# Minibinder interface with an Echinicola pacifica PepSY-like domain

The site on this target poses a mixed chemical problem: its β-strands and loops expose hydrophobic side chains among many acidic ones, so a binder has to cover nonpolar surface while accommodating the carboxylates beside it. The target was the putative beta-lactamase-inhibitor-like PepSY-like domain-containing protein from Echinicola pacifica, and the binder was a two-helix minibinder of 78 residues.

Target sequence: MALGFSSLTSCDIEEVLTDSEIPAEIKSFITMHFPDHDILHAVKDKEGITKAYDIILEDNIQLEFNKNLEIISIDAMHKLPNEVVPENIRAYIAANFAGHTITEWEIEAGIQQIELENGIEIDFTLEGEFIKIKY

Starting binder sequence: EEEEEEEEREERRKERRRMMMIVFAIIQFFHNLIKRVERKIEETSDERRRKRLEMIYKILLRYKYFAVKILRMLRKLR

A model of the two together, with the target as the first chain:
Amino acid sequence: MALGFSSLTSCDIEEVLTDSEIPAEIKSFITMHFPDHDILHAVKDKEGITKAYDIILEDNIQLEFNKNLEIISIDAMHKLPNEVVPENIRAYIAANFAGHTITEWEIEAGIQQIELENGIEIDFTLEGEFIKIKY
Amino acid sequence: EEEEEEEEREERRKERRRMMMIVFAIIQFFHNLIKRVERKIEETSDERRRKRLEMIYKILLRYKYFAVKILRMLRKLR
Repeated sequence: MALGFSSLTSCDIEEVLTDSEIPAEIKSFITMHFPDHDILHAVKDKEGITKAYDIILEDNIQLEFNKNLEIISIDAMHKLPNEVVPENIRAYIAANFAGHTITEWEIEAGIQQIELENGIEIDFTLEGEFIKIKY
Repeated sequence: EEEEEEEEREERRKERRRMMMIVFAIIQFFHNLIKRVERKIEETSDERRRKRLEMIYKILLRYKYFAVKILRMLRKLR
């Protein structure tokens, strides 16, 4: 049956969460670092290994949390609050990329990855030590 | 060559981000509209009108969800 493909597209690997279904830890993170931002959409990835929650906030902000409810990705299309980016990384950017802002931060495969507003990506260790600049 | 590849990559990045900004605006638009419909549902005692509003609510949720799926696809194109 040709419409049998709908069962393939009906892979329910994501669950759209209502406000009450969003873990309190995630709401606390949002209240603390992005106050007065409504949650536009929230999903839980049922099959995710490392990435478990995907949150969309007002003001072009996307957040991802792991299964332990720890923040692992912050993607904004503007400058991130200082407190969500480690000081060592901010100091490196201030010293080597004066005038540029950090718009994305994420942890992937044991590395911190930063993106600047001009698209330059920079890798740091989990301890905040510079690794390399990526295009 | 390498310089041309960087320029093409940067242009794709700018286009992707531009499309993401548009999709964010659409998601925000539906979010705001959904909240207005939710308030109207709470204020409406007439059963027939409430059911009509609930149908509109569900349709708007589907449009918002579709826009969200587009945003997530654009994000993966990094």

All structures and effects described here came from computational predictions of the interface, and none was measured. Replacements were made in the binder, and each design was built on and compared with the running best, initially the starting sequence.

## Contacts along helix 1

With I27->T in helix 1, binding to the target dropped, per the model. Isoleucine had rested against target L40, which the smaller, more polar threonine hardly reached, so lost hydrophobic cover was a likely cause. Binder V68 also lost target I56, and binder R75 traded a salt bridge with target D75 for one with D54.

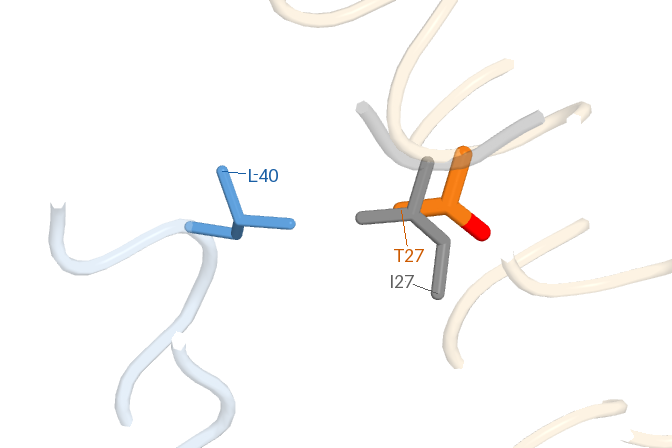
I27->T beside target L40, with the old side chain in gray, the new one in orange and target residues in blue. These views use one predicted model apiece and draw its polar contacts as dashes; the text follows the consensus of the predictions, so the two can differ.

The binder carrying K35->N, further along helix 1, was predicted to track the running best closely. Lysine had only grazed target D38, and asparagine made no lasting contact, so there was probably little to lose.

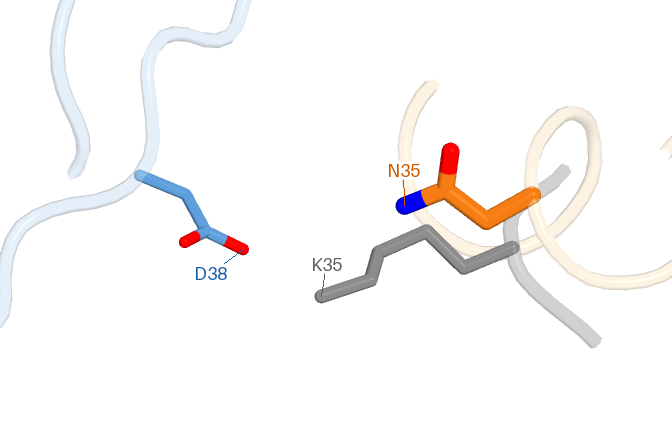
K35->N with target D38.

R13->F, early in helix 1, was a predicted improvement. Arginine had packed against target G119 alone, whereas phenylalanine lay across E117, N118 and G119. A flat ring plausibly covered this turn better than a flexible, charged chain, since glycine leaves the backbone accessible. This design became the running best.

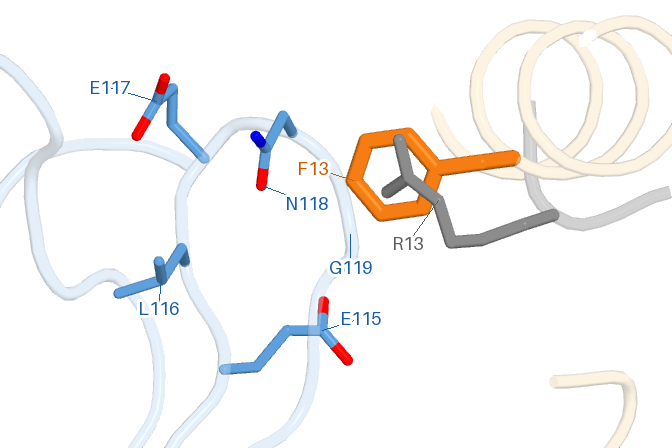
R13->F with target residues E115 to G119.

## Helix 2 and the surface around target I56

Predicted binding for the V68->L variant, in helix 2, was far weaker than for the running best. Valine had contacted target H41 and I56, but leucine kept only H41. Binder F24 also lost target I61, and binder Y65 lost its hydrogen bond to target E14. The longer side chain may have fitted poorly and shifted its neighbors, despite being similarly hydrophobic.

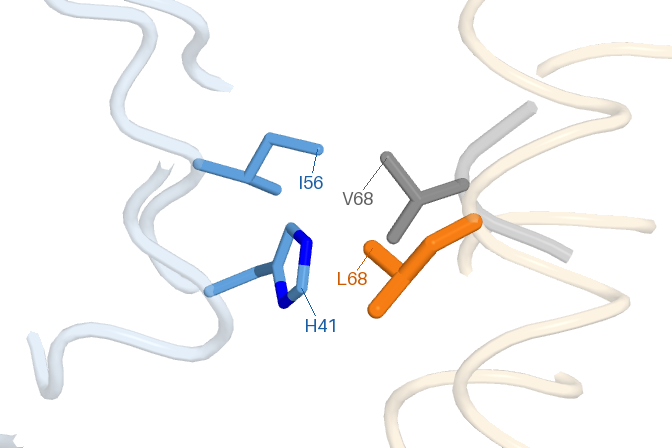
V68->L with target H41 and I56.

Y57->F in helix 2 was expected to leave the binder just as able to bind. Neither ring had a persistent target contact, so the hydroxyl appeared dispensable.

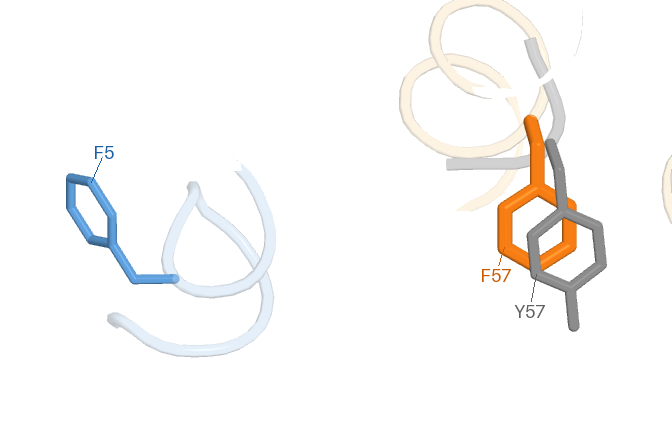
Y57->F with target F5.

Together, F24->V in helix 1 and Y57->K in helix 2 made for a weaker binder in the prediction. Phenylalanine had spanned target I56, N60, I61 and M77, while valine reached only N60. Position 57 stayed off the target with either residue. The missing ring was the likelier cause, although the pair did not isolate it.

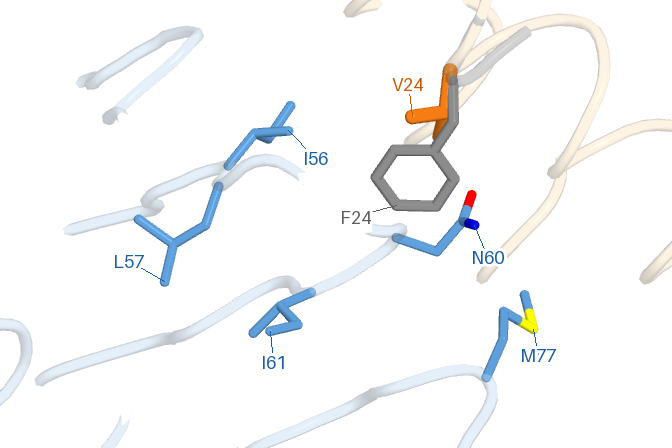
F24->V with target I56, L57, N60, I61 and M77.

With Y65->R in helix 2, modelled binding held steady. Tyrosine had hydrogen-bonded to target E14 and packed against V16 and H41, whereas arginine retained only V16. The contacts did not explain why these losses cost so little.

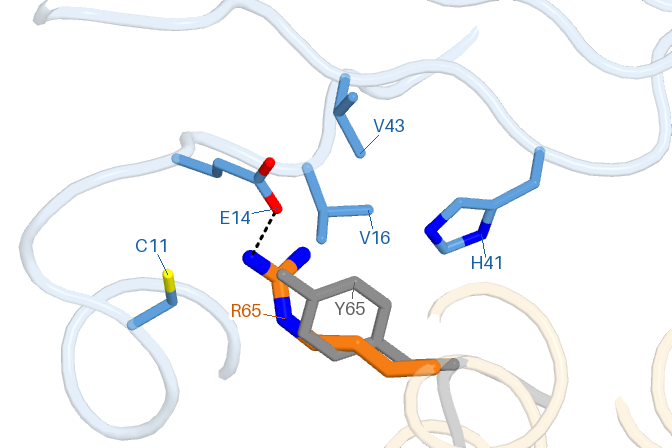
Y65->R with target C11, E14, V16, H41 and V43.

## Charged positions and the target's N60 loop

With R72->K in helix 2, the binder was expected to stay close to the running best. Lysine preserved the salt bridges to target E14 and D54 and also packed against D54, while binder F24 and L71 picked up target Q62. Either positive side chain seemed able to serve these carboxylates.

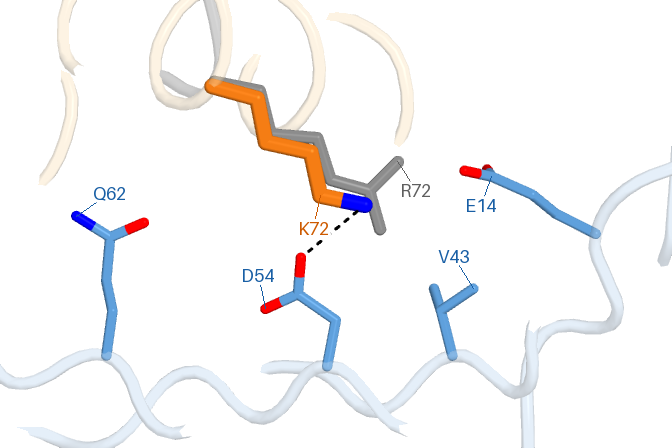
R72->K with target E14, V43, D54 and Q62.

E54->R in helix 2 was computed to be a neutral change. Glutamate had only brushed target L3, and arginine found no regular partner, although binder L71 gained target Q62. Reversing a charge this peripheral apparently mattered little, even against an acidic target.

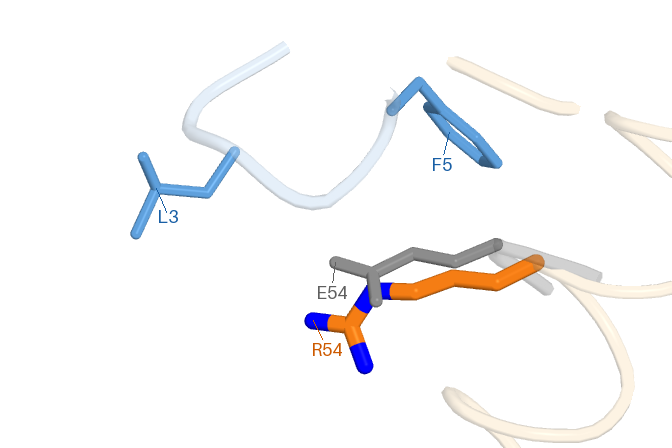
E54->R with target L3 and F5.

Modelled binding strength for F24->E in helix 1 was lower than for the running best. Glutamate gave up the ring's contacts with target I56, I61 and M77. It lay against L40, E58, D59 and N60, hydrogen-bonding to N60 and to the backbone of D59 and N60. These bonds probably could not repay the lost hydrophobic packing and the placement of a carboxylate among acidic residues. Binder Q28 and Y65 also lost target L40 and V16, respectively, and binder R72 came close to the like-charged target K51.

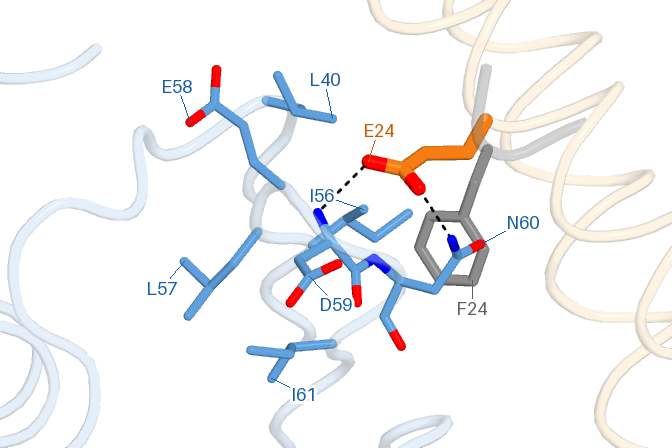
F24->E with target L40 and residues I56 to I61.

R50->K in helix 2, combined with R78->W at the C-terminus, was predicted to leave the binder less able to bind. R78 had formed salt bridges with target D75, E104, E115 and E121, while tryptophan held no stable contact. R50 had merely skimmed target M1, and lysine lost that touch. Removing the positive side chain from the acidic cluster was the more plausible cause, though neither replacement was tested alone.

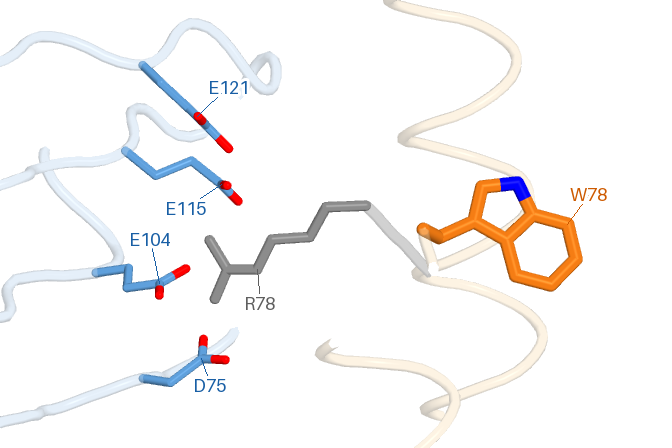
R78->W with target D75, E104, E115 and E121.

## Helix 1 packing and the rim of helix 2

I27->L in helix 1 gave an equally good binder, by prediction. Leucine kept target L40 and added I56, and binder F24 and L71 gained target Q62. Against this, binder F24 lost target I61, Q28 lost target L40, and Y65 lost its bond to target E14. Unlike threonine, leucine preserved the hydrophobic cover on L40, and the other shifts may have balanced out.

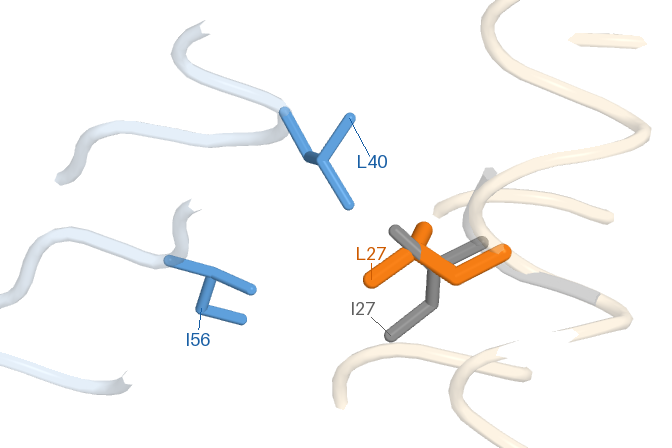
I27->L with target L40 and I56.

With F13->M in helix 1 and E54->D in helix 2, predicted binding fell. Methionine scarcely met target G119, where the ring had covered E117 through G119, and aspartate lost the faint contact with target L3. Because position 54 had tolerated arginine, the ring was the likelier loss, suggesting that its shape mattered beyond hydrophobicity.

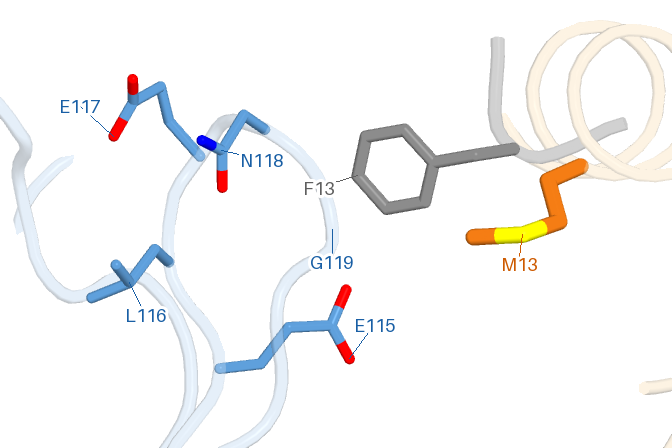
F13->M with target residues E115 to G119.

The binder with E54->Q in helix 2 was expected to match the running best. Glutamine gave up the marginal touch on target L3 and made no other, again suggesting that the charge here was unimportant.

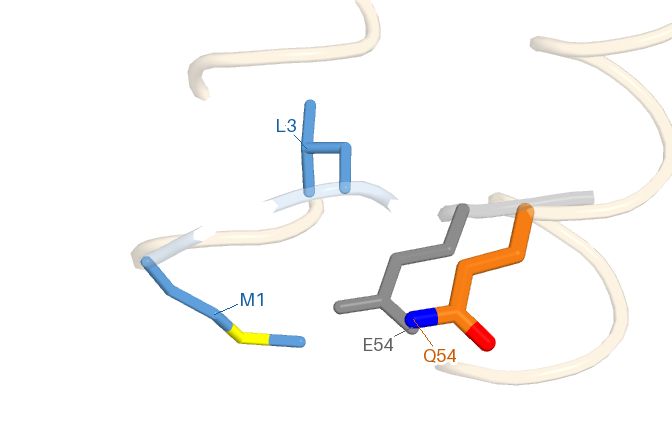
E54->Q with target M1 and L3.

The helix 1 pair F24->L and I27->L was a predicted setback. L24 retained only target N60, losing I56, I61 and M77, while L27 contacted target L40 and I56. Elsewhere, binder Y65 gained target L8 but lost its bond to E14, L71 gained target Q62, and Q28 lost target L40. Since I27->L alone had been neutral, the result pointed to position 24, where leucine apparently lacked the ring's reach.

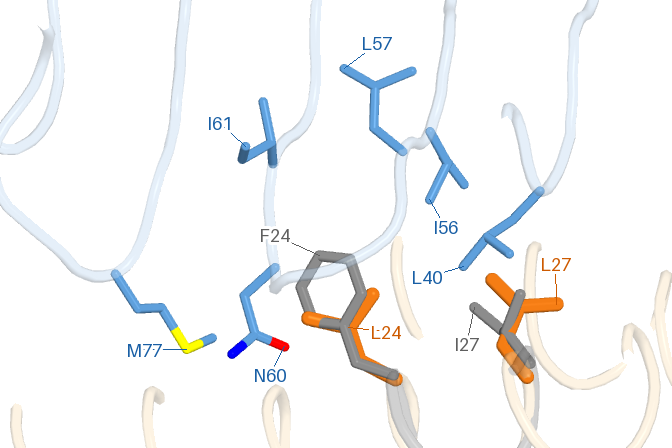
F24->L and I27->L with target L40, I56, L57, N60, I61 and M77.

Computed binding for Y57->H in helix 2 was level with the running best. Histidine, like tyrosine, made no sustained target contact. Binder L71 slipped off target I56 without evident cost.

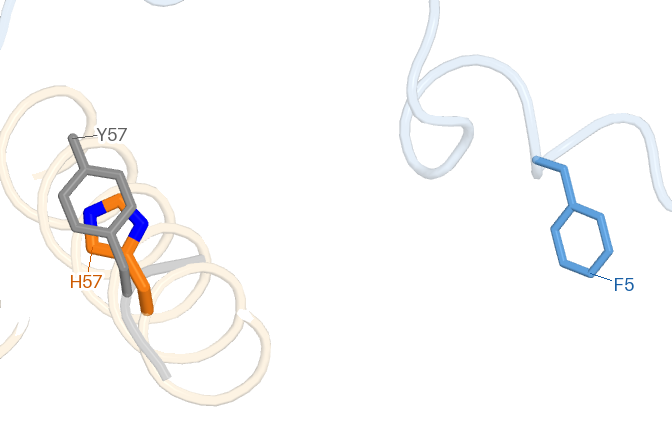
Y57->H with target F5.

## Around target H41 and the outer helix positions

L61->I with Y65->W, both in helix 2, was expected to leave binding ability unchanged. Position 61 stayed clear of the target before and after. Tryptophan kept target V16 and H41 and exchanged tyrosine's hydrogen bond to E14 for packing against it. Taken with the arginine result, this suggested that position 65 accepted varied large side chains.

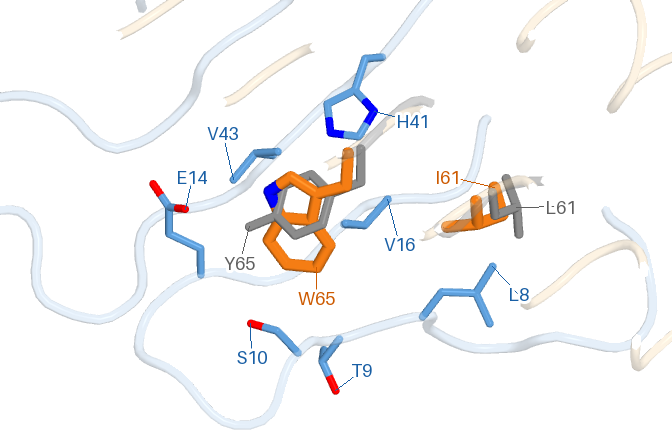
Y65->W and L61->I with target L8, T9, S10, E14, V16, H41 and V43.

E42->M in helix 1 left the binder about as strong in the model. Neither residue engaged the target consistently, so the added hydrophobic group probably had nothing to cover. Binder L71 again lost target I56.

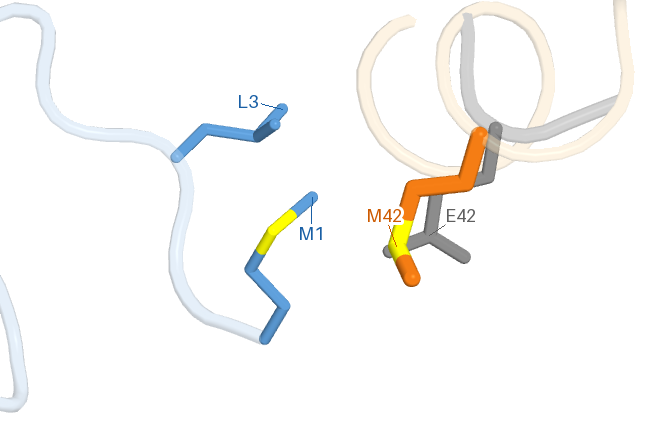
E42->M with target M1 and L3.

With H31->Y in helix 1 and K64->R in helix 2, binding rose, per the model. Tyrosine kept histidine's hydrogen bond to target D38 and its contact with L40, and added packing against D38. Arginine, like lysine, hydrogen-bonded to the backbone of target L40 and lay against H41. The larger ring or the guanidinium group could have improved the fit, but their contributions were not separated. Both replacements entered the running best.

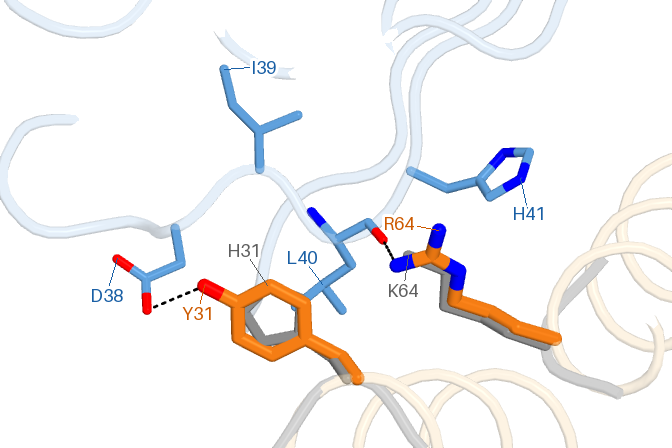
H31->Y and K64->R with target D38, I39, L40 and H41.

## The complete interface

The best design overall carried R13->F, H31->Y and K64->R. It was predicted to bind better than the starting design, and its interface was modelled with confidence.

Final binder sequence: EEEEEEEEREERFKERRRMMMIVFAIIQFFYNLIKRVERKIEETSDERRRKRLEMIYKILLRYRYFAVKILRMLRKLR

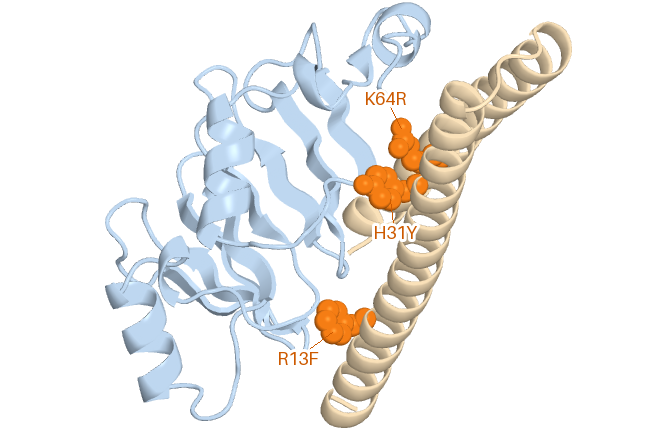
The final complex, with the target in pale blue, the binder in pale orange and side chains that differ from the start as orange spheres.

The predictions favored shape-matched hydrophobic residues at the center: binder F24 across target I56, I61 and M77, compact V68 against target H41 and I56, and isoleucine or leucine at binder position 27 over target L40. Toward the edges, they favored phenylalanine at binder position 13 on the target's E117 to G119 turn, and binder Y31 with R64, as a pair, around target D38 to H41.

The acidic patches appeared to suit positive side chains, with arginine or lysine at binder position 72 for target E14 and D54, and binder R78 for target E104, E115 and E121. Binder R75 also formed salt bridges in this region but was never varied. Binder positions 35, 42, 54, 57, 61 and 65 tolerated some replacements without predicted gain.

The predictions argued most strongly against leucine at binder position 68. They also disfavored smaller or acidic residues at 24 and threonine at 27 and, on the evidence of paired replacements, methionine at 13 and tryptophan at 78.